# Substitutions in a helical minibinder against a COQ10 START domain protein

The starting design is a 71-residue minibinder that lays two helices against its target, the coenzyme Q-binding protein COQ10 START domain-containing protein. Structures and effects here are all computed, not measured, with each effect reflecting how a prediction model rates the interface.

Target sequence: MPRIPHPALRASVATNAFAALASPTEAAREDSVIVEDPEVREIIAQPTLRRRISPIRFAGDRRIYEFLVAHPPLATQVARRLHPPLERYTVAQVGEGVYTIEDRGALRGDARLVAATGDQRVYRFQGEFRSLAHLIRFTGRMALILRYREIREGGQTFMDSEPDFYLRIDHPFFHVMTKLLAPVIGGLIDRRVNMIVEATRKLFDQVQSDPKGLYQQMDTWPEIQPTELEAFRQAFLNKEAVTQ

Starting design: MSRRDDDGRDRRDDRRDRAERRADERAELQDIRRALHHRLHTGGSPSPRDKDAVRKFRDIVDDALARLDRR

The predicted pose of the binder on its target:
């Protein structure tokens, strides 16, 4: 990203440029959905519900952010330890770039990274919701467009993240009911997103402030796979060990 | 690592997980039920078909809540 020209122009053109950049217009919507995956295109074209999350700021750099999004099982396992309300979620790798995600039996599905361009990652999820009473059961799909960028302010580096997801419920009745109840369903989704954001912020803060201490804690946790622990060590603690 | 310790922890964790899932599902269904009641009384949906669909979903939610309460 060309940082120098951008700051230099802010004094004279910034008001008009910021207004254009700050507008969540149709251009941003269409640009972010240029993805070759036909399933993602379908979900984006006809969602049951769309939620664009306001930008979330994490104190740290792109290296931390990209490591965490590249290691979802490790990130989740560590986040669960740092933020116990997240313990309801599990993520396991079942193939290259393919993960299973579970919300304690109520939601089960598969996630896959299907595209990454610039400061953007696109994920596809397919899963099933099951109520304990078995009266409410349906399948659904989701596209998550995760936009992020590194920002320097006051000599400190931040990662701004803006998740934008599109949910499509396959069952016609629950599709319609979800649309009719969009505000309350959106609120339920926001509560889960806020829980994940809080856990991610704690994880991000730990990696930024004390990666060695976090590594030592992770080494005592039986759920952490040795290969994931080694990847963390190589990424954050000592590049000399990488040559092995 | 003792197999007995792992088995006992697994059973305790399963019981806690099921209880937490029940509590989560109950709370979410109650939120949905409140929204459905609100939609039936104050919503801008004049269609009799839309009201019938909303009432059907409320009945499903009520039945699900009753089944959760029996466990």
């Amino acid at each position: 990203m060309p940082r120098i020209p951008h700051p230099a122009l802010r004094a004279s053109v910034a008001t008009n440029a910021f207004a254009a950049l700050a507008s969540p217009t149709e251009a941003a919507r269409e640009d972010s959905v240029i993805v070759e995956d036909p399933e993602v295109r379908e979900i984006i074209a006809q969602p049951t519900l769309r939620r664009r999350i306001s930008p979330i700021r994490f104190a740290g750099d792109r290296r931390i952010y990209e490591f965490l999004v590249a290691h979802p099982p490790l990130a989740t396992q560590v986040a669960r330890r740092l933020h116990p309300p997240l313990e309801r979620y599990t993520v396991a790798q079942v193939g290259e770039g393919v993960y299973t995600i579970e919300d304690r039996g109520a939601l089960r599905g598969d996630a896959r990274l299907v595209a990454a361009t610039g400061d953007q990652r696109v994920y596809r999820f397919q899963g099933e919701f099951r109520s304990l009473a078995h009266l409410i059961r349906f399948t659904g799909r989701m596209a998550l467009i995760l936009r992020y960028r590194e920002i320097r302010e006051g000599g400190q580096t931040f990662m701004d993240s803006e998740p934008d997801f599109y949910l499509r419920i396959d069952h016609p009745f629950f599709h319609v009911m979800t649309k009719l109840l969009a505000p309350v369903i959106g609120g339920l989704i926001d509560r889960r997103v806020n829980m994940i954001v809080e856990a991610t912020r704690k994880l991000f803060d730990q990696v930024q402030s004390d990666p060695k201490g976090l590594y030592q804690q992770m080494d005592t946790w039986p759920e952490i796979q040795p290969t994931e622990l080694e990847a963390f060590r190589q990424a954050f603690l000592n590049k000399e060990a990488v040559t092995q | 690592m003792s197999r007995r310790d792992d088995d006992g922890r697994d059973r305790r964790d399963d019981r806690r997980d099921r209880a937490e899932r029940r509590a989560d599902e109950r709370a979410e269904l109650q939120d949905i039920r409140r929204a459905l009641h609100h939609r039936l009384h104050t919503g801008g949906s004049p269609s009799p078909r839309d009201k019938d669909a909303v009432r059907k979903f409320r009945d499903i939610v009520d039945d699900a809540l009753a089944r959760l309460d029996r466990r």

The binder's first helix supplies the salt bridges, pairing Asp17, Asp24, Glu28 and Asp31 with target Arg104, Arg88, Arg192 and Arg191, respectively. Binder Glu25 hydrogen-bonds to the backbone of a target loop at Leu132. Further along, binder Ile32, Ala35 and Leu36 meet target Leu188, Val184 and Leu181.

On the second helix, binder Phe57 sits among target Phe173, Phe174, Met177 and Leu181, while binder Asp63 and Arg67 rest against the loop at target Leu135.

Each design below is made from, and compared with, the best one so far, called the template.

## I32L

I32L is predicted to weaken binding. Binder Ile32 lies against target Leu188, whereas the leucine design cannot be placed reliably on the target. The two side chains are equal in size and both hydrophobic, so the position of the branch may matter.

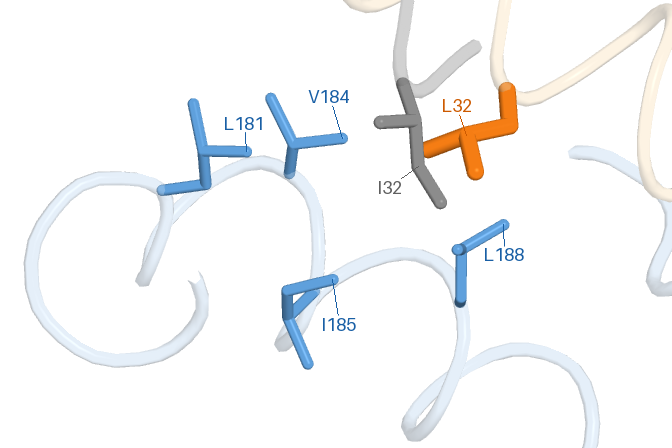
I32L near target Leu181, Val184, Ile185 and Leu188, with the old side chain gray, the new one orange and target residues blue. Dashes in these pictures mark polar contacts in a single prediction; the text follows the consensus of the predictions, so the two can differ.

## R21I/I60Y

R21I/I60Y gives a predicted loss. In the template, binder Arg21 stretches along target Arg104, Gly105 and Leu132, and binder Ile60 touches target Phe173. Lost reach or added bulk could be responsible, but the new complex is too uncertain to tell.

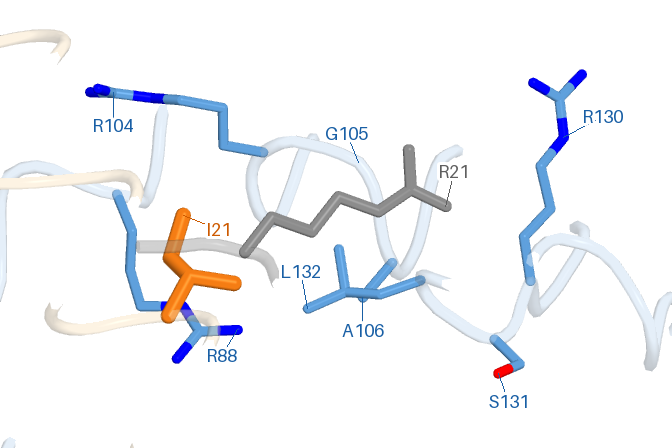
R21I amid target residues including Arg104, Gly105, Ala106 and Leu132.

## D31E

With D31E, predicted binding is stronger, and this design becomes the template. Binder Asp31 touches target Leu188 and forms a salt bridge with target Arg191. Glutamate keeps only the bridge, but its extra methylene may let the charges meet in a more relaxed geometry.

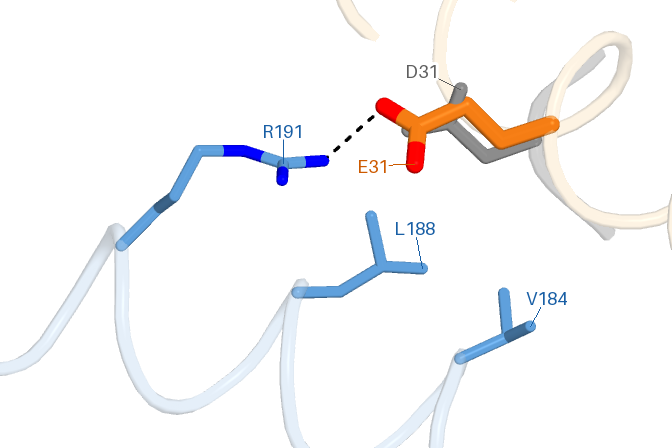
D31E beside target Val184, Leu188 and Arg191.

## E28Y/F57M

The E28Y/F57M design is expected to be a much weaker binder. Tyrosine removes the charge that pairs binder Glu28 with target Arg192, and methionine removes the ring that binder Phe57 sets against target Phe173 and Phe174. No dependable arrangement emerges, and either change could account for the loss.

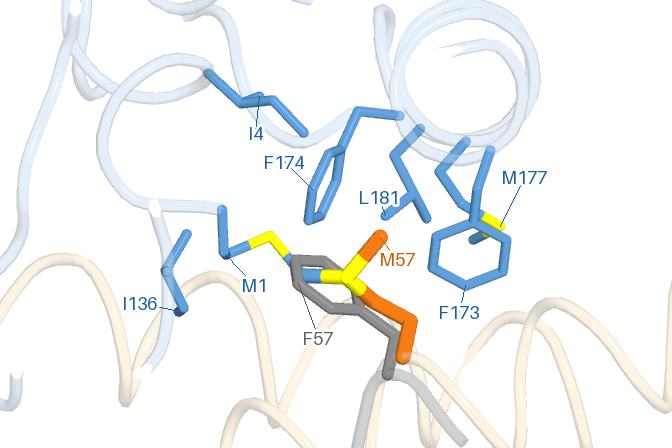
F57M with target residues including Phe173, Phe174, Met177 and Leu181.

## E25D/L36M

E25D/L36M is computed to be strongly unfavorable. In this template, binder Glu25 hydrogen-bonds to the backbone of target Leu132 and Ala133, and binder Leu36 contacts target Leu181. Aspartate may be too short to reach the loop, although the new placement is uncertain and methionine could also contribute.

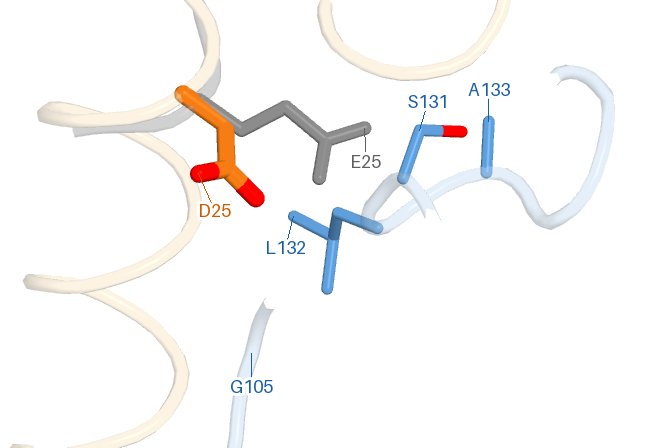
E25D next to target Gly105, Ser131, Leu132 and Ala133.

## R3Y/H38W

Predicted binding is weaker with R3Y/H38W. Binder Arg3 only grazes target Pro222, binder His38 has no consistent partner, and neither replacement finds one. The salt bridge from binder Asp17 to target Arg104 disappears, so the effect may be indirect.

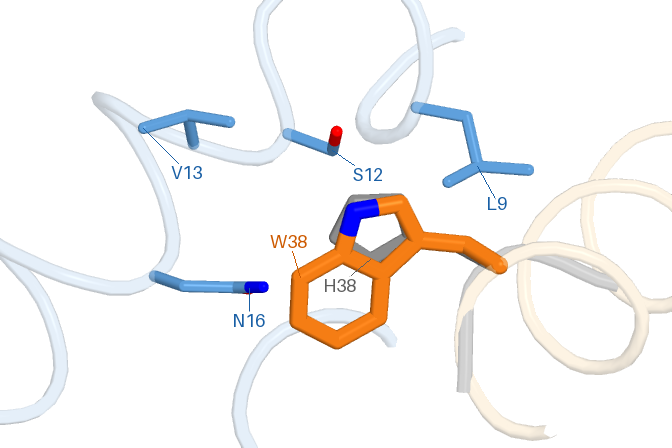
H38W near target Leu9, Ser12, Val13 and Asn16, with the old binder overlaid on the new pose.

## E25N

E25N brings a large predicted loss. Binder Glu25 lies along target Ser131 and Leu132 while bonding to the loop backbone, and with asparagine the binder has no well-defined position. Both asparagine and the earlier aspartate are shorter than glutamate, which suggests that reach matters here.

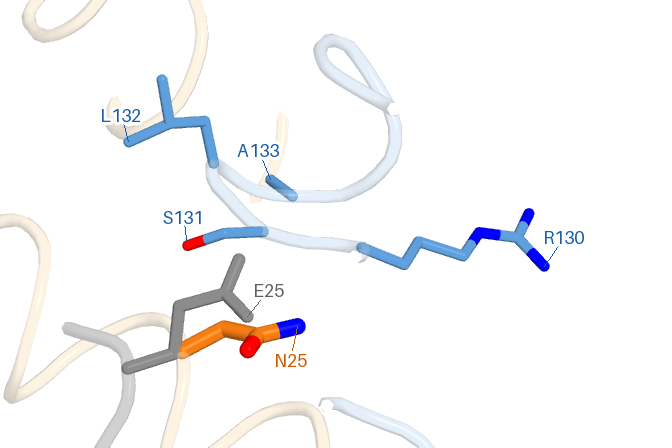
E25N beside target Arg130, Ser131, Leu132 and Ala133.

## K56R/F57Y

K56R/F57Y is computed to be unfavorable. Binder Arg56 still touches target Phe173, and binder Tyr57 keeps the same partners as phenylalanine. Binder Glu28 even gains a contact with target Arg3. The contacts do not explain the loss, though a hydroxyl in hydrophobic surroundings could be costly.

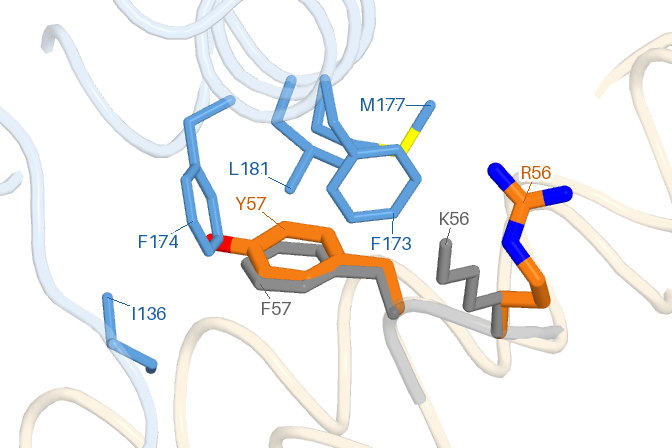
K56R/F57Y with target Ile136, Phe173, Phe174, Met177 and Leu181.

## E20S/E28R

E20S/E28R is predicted to weaken binding. Serine gives up the salt bridge from binder Glu20 to target Arg104. Binder Arg28 still meets target Leu188 but brings a positive charge close to target Arg192. The binder shifts, and its Arg21 leaves target Leu132. Poorer charge matching is a plausible cause.

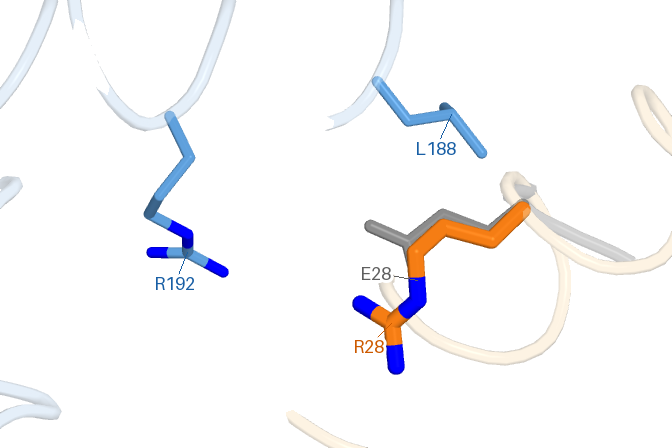
E28R beside target Leu188 and Arg192.

## E28W

On its own, E28W makes predicted binding much weaker. Binder Glu28 offers a hydrocarbon stem to target Leu188 and a carboxylate to target Arg192. Tryptophan cannot form that salt bridge and may be too bulky, though its complex is too uncertain to interpret.

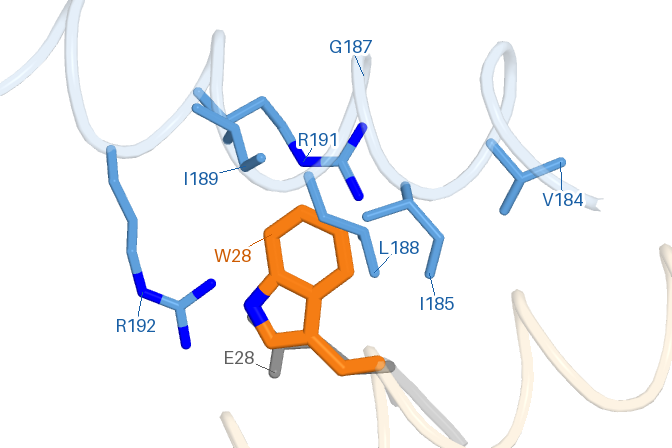
E28W overlaid on the earlier design's pose, near target residues including Leu188, Arg191 and Arg192.

## E28V/R67K

E28V/R67K produces a large predicted loss. Binder Val28 forms no salt bridge and only brushes target Leu188 and Arg192. Binder Lys67 keeps arginine's contact with target Ala133 but loses target Leu135. Both changes may count, although every design lacking Glu28 has fallen behind its template.

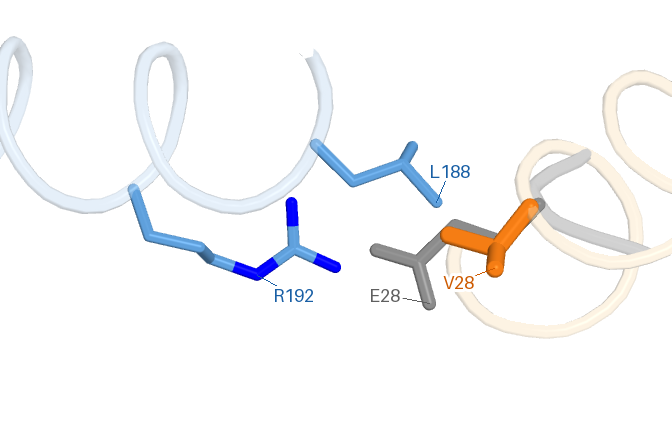
E28V with target Leu188 and Arg192.

## R3Y

R3Y alone leaves predicted binding essentially unchanged, so it is not kept. Binder Arg3 has only a glancing contact with target Pro222, and tyrosine has no lasting one. The earlier R3Y/H38W loss therefore probably involves H38W, alone or in combination.

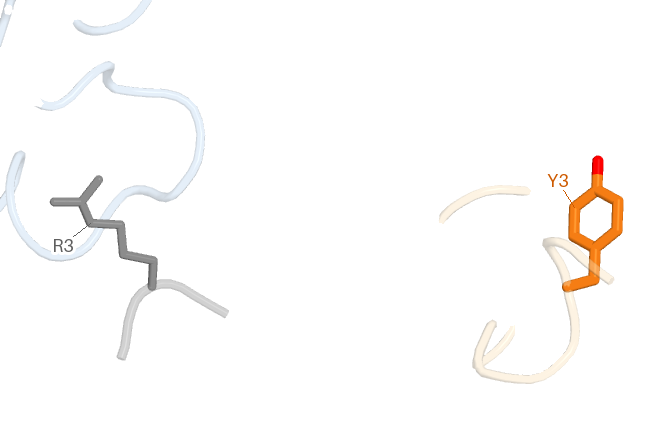
R3Y, with the old binder overlaid on the new pose and no target residue near enough to draw.

## R9H/A64P

The R9H/A64P design is expected to be a far weaker binder. Binder Arg9 sits near the like charge of target Arg81, and binder Ala64 touches target Leu135. The new design finds no reliable placement. Proline is the likelier cause because it disrupts helical hydrogen bonding, but the pair does not isolate it.

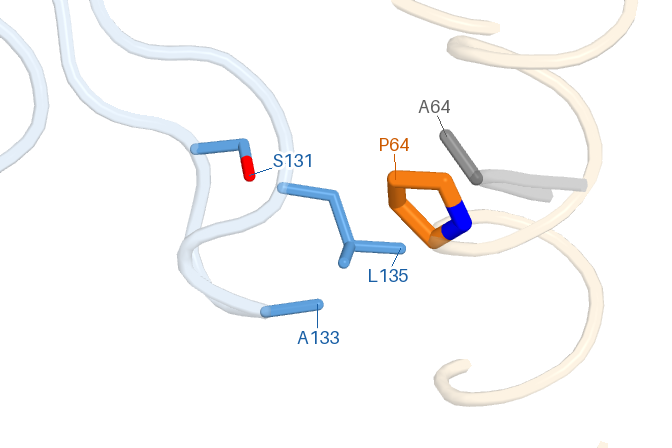
A64P near target Ser131, Ala133 and Leu135.

## A64V

A64V is computed to be about neutral, and the template stays. Binder Val64 keeps alanine's contact with target Leu135 and adds target Ala133 and Ile136, while binder Arg21 gains a hydrogen bond to the backbone of target Gly105. Added contacts need not produce a predicted gain.

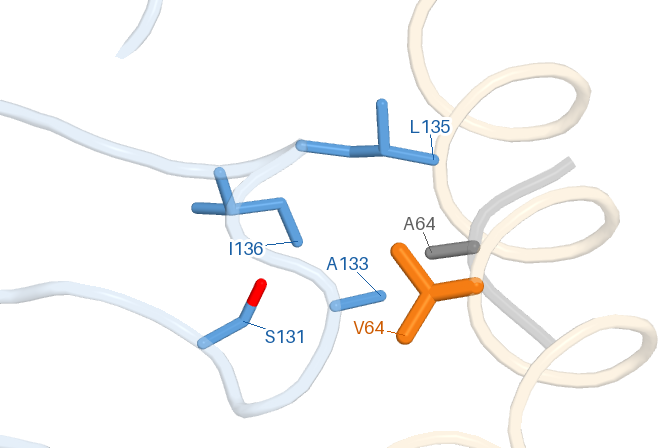
A64V among target Ser131, Ala133, Leu135 and Ile136.

## D17F/D63E

D17F/D63E is predicted to strengthen binding, and both substitutions join D31E in the template. Binder Phe17 trades aspartate's salt bridge with target Arg104 for packing and a hydrogen bond from its own backbone to that arginine. Binder Glu63 touches target Leu135 as aspartate does. Aromatic rings often lie favorably against arginine, which may help here, but neither substitution is tested alone.

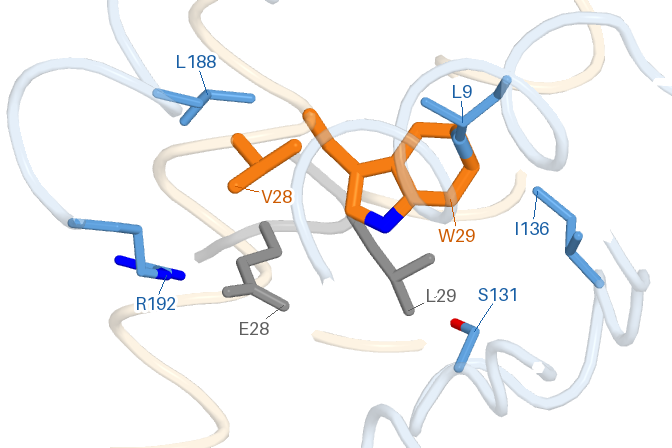
E28V/L29W with target Leu9, Ser131, Ile136, Leu188 and Arg192.

That substitution pair is preceded in the series by the following design, which is made from the earlier template carrying only D31E.

## E28V/L29W

Predicted binding is much weaker with E28V/L29W than with D31E alone. Binder Val28 touches target Leu188 but loses the bridge to target Arg192, and binder Trp29 presses against target Ile136, which leucine only skims. The binder shifts, gaining contacts from its Arg21 and Glu25 to target Gly105 and Ser131, while its Ile32 leaves target Leu188. The additions apparently do not offset the losses, and it is D17F/D63E that is carried forward.

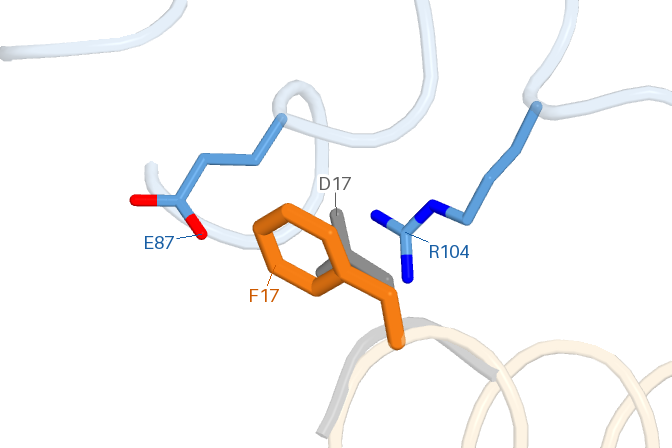
D17F beside target Glu87 and Arg104.

## V54L/A64S

V54L/A64S yields a predicted gain and is added to the template. Binder Val54 hardly reaches target Met177 and Leu180, whereas the longer leucine settles against both. Binder position 64 stays marginal to target Ala133 and Leu135. Elsewhere, binder Leu68 gains contact with target Ala133, and binder Arg39 stops packing against target Leu180. Better hydrophobic coverage by Leu54 is a reasonable explanation, though serine may contribute.

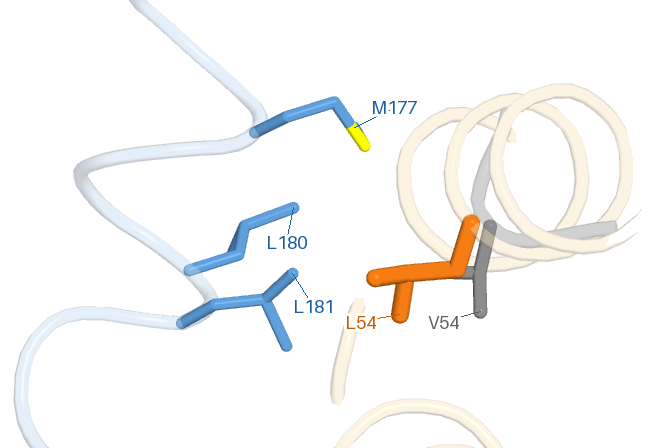
V54L next to target Met177, Leu180 and Leu181.

## D14E

With D14E, predicted binding is about the same, and the substitution is not kept. Binder Asp14 has no regular partner, while glutamate forms a salt bridge with target Arg104. The contacts do not show why this brings no benefit.

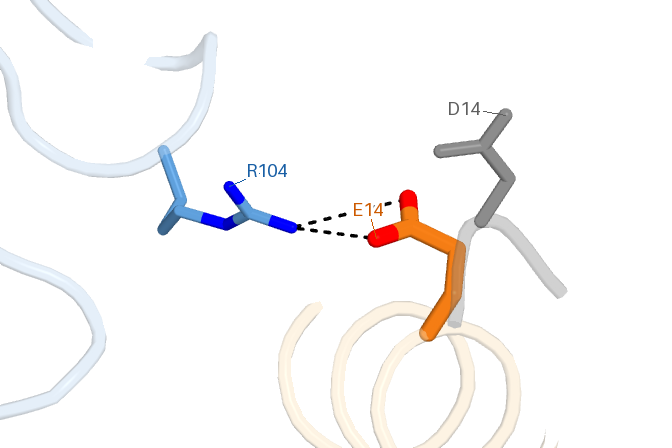
D14E beside target Arg104.

## D17F/D31E/V54L/D63E/A64S

The best design overall carries D17F/D31E/V54L/D63E/A64S. It is expected to be a much stronger binder than the starting design, and its interface is modelled with confidence.

Final design: MSRRDDDGRDRRDDRRFRAERRADERAELQEIRRALHHRLHTGGSPSPRDKDALRKFRDIVDESLARLDRR

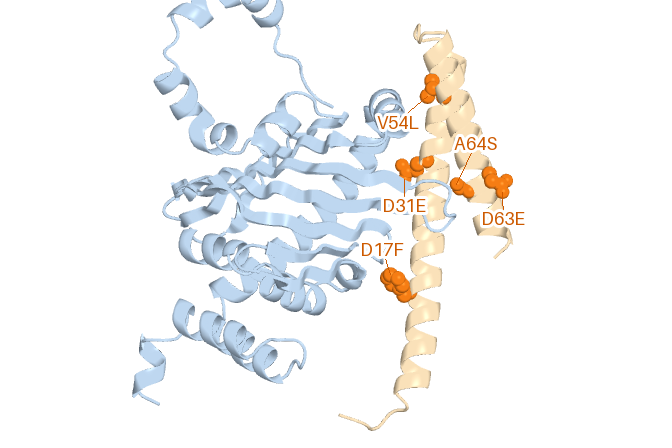
The whole final complex, with the target pale blue, the binder pale orange and side chains that differ from the start as orange spheres.

## What this target wants from a binder

The predictions favor acidic side chains facing the target's helical arginines: binder Asp24 toward Arg88, Glu28 toward Arg192 and Glu31 toward Arg191. Glutamate is preferred to aspartate at binder position 31, and binder Glu25 appears to need its length to reach the backbone of target Leu132 and Ala133.

They also favor hydrophobic side chains along the target's surface from Phe173 to Leu188, supplied by binder Ile32, Leu36, Leu54, Phe57 and Ile60. Binder Leu54 is supported only together with Ser64, and binder Phe17, against target Arg104, only together with Glu63.

The clearest substitutions to avoid are E25N, E28W and I32L, each unfavorable alone in the predictions. Paired results also caution against other replacements of binder Glu28, changes to Phe57, tryptophan at position 38 and proline in the second helix.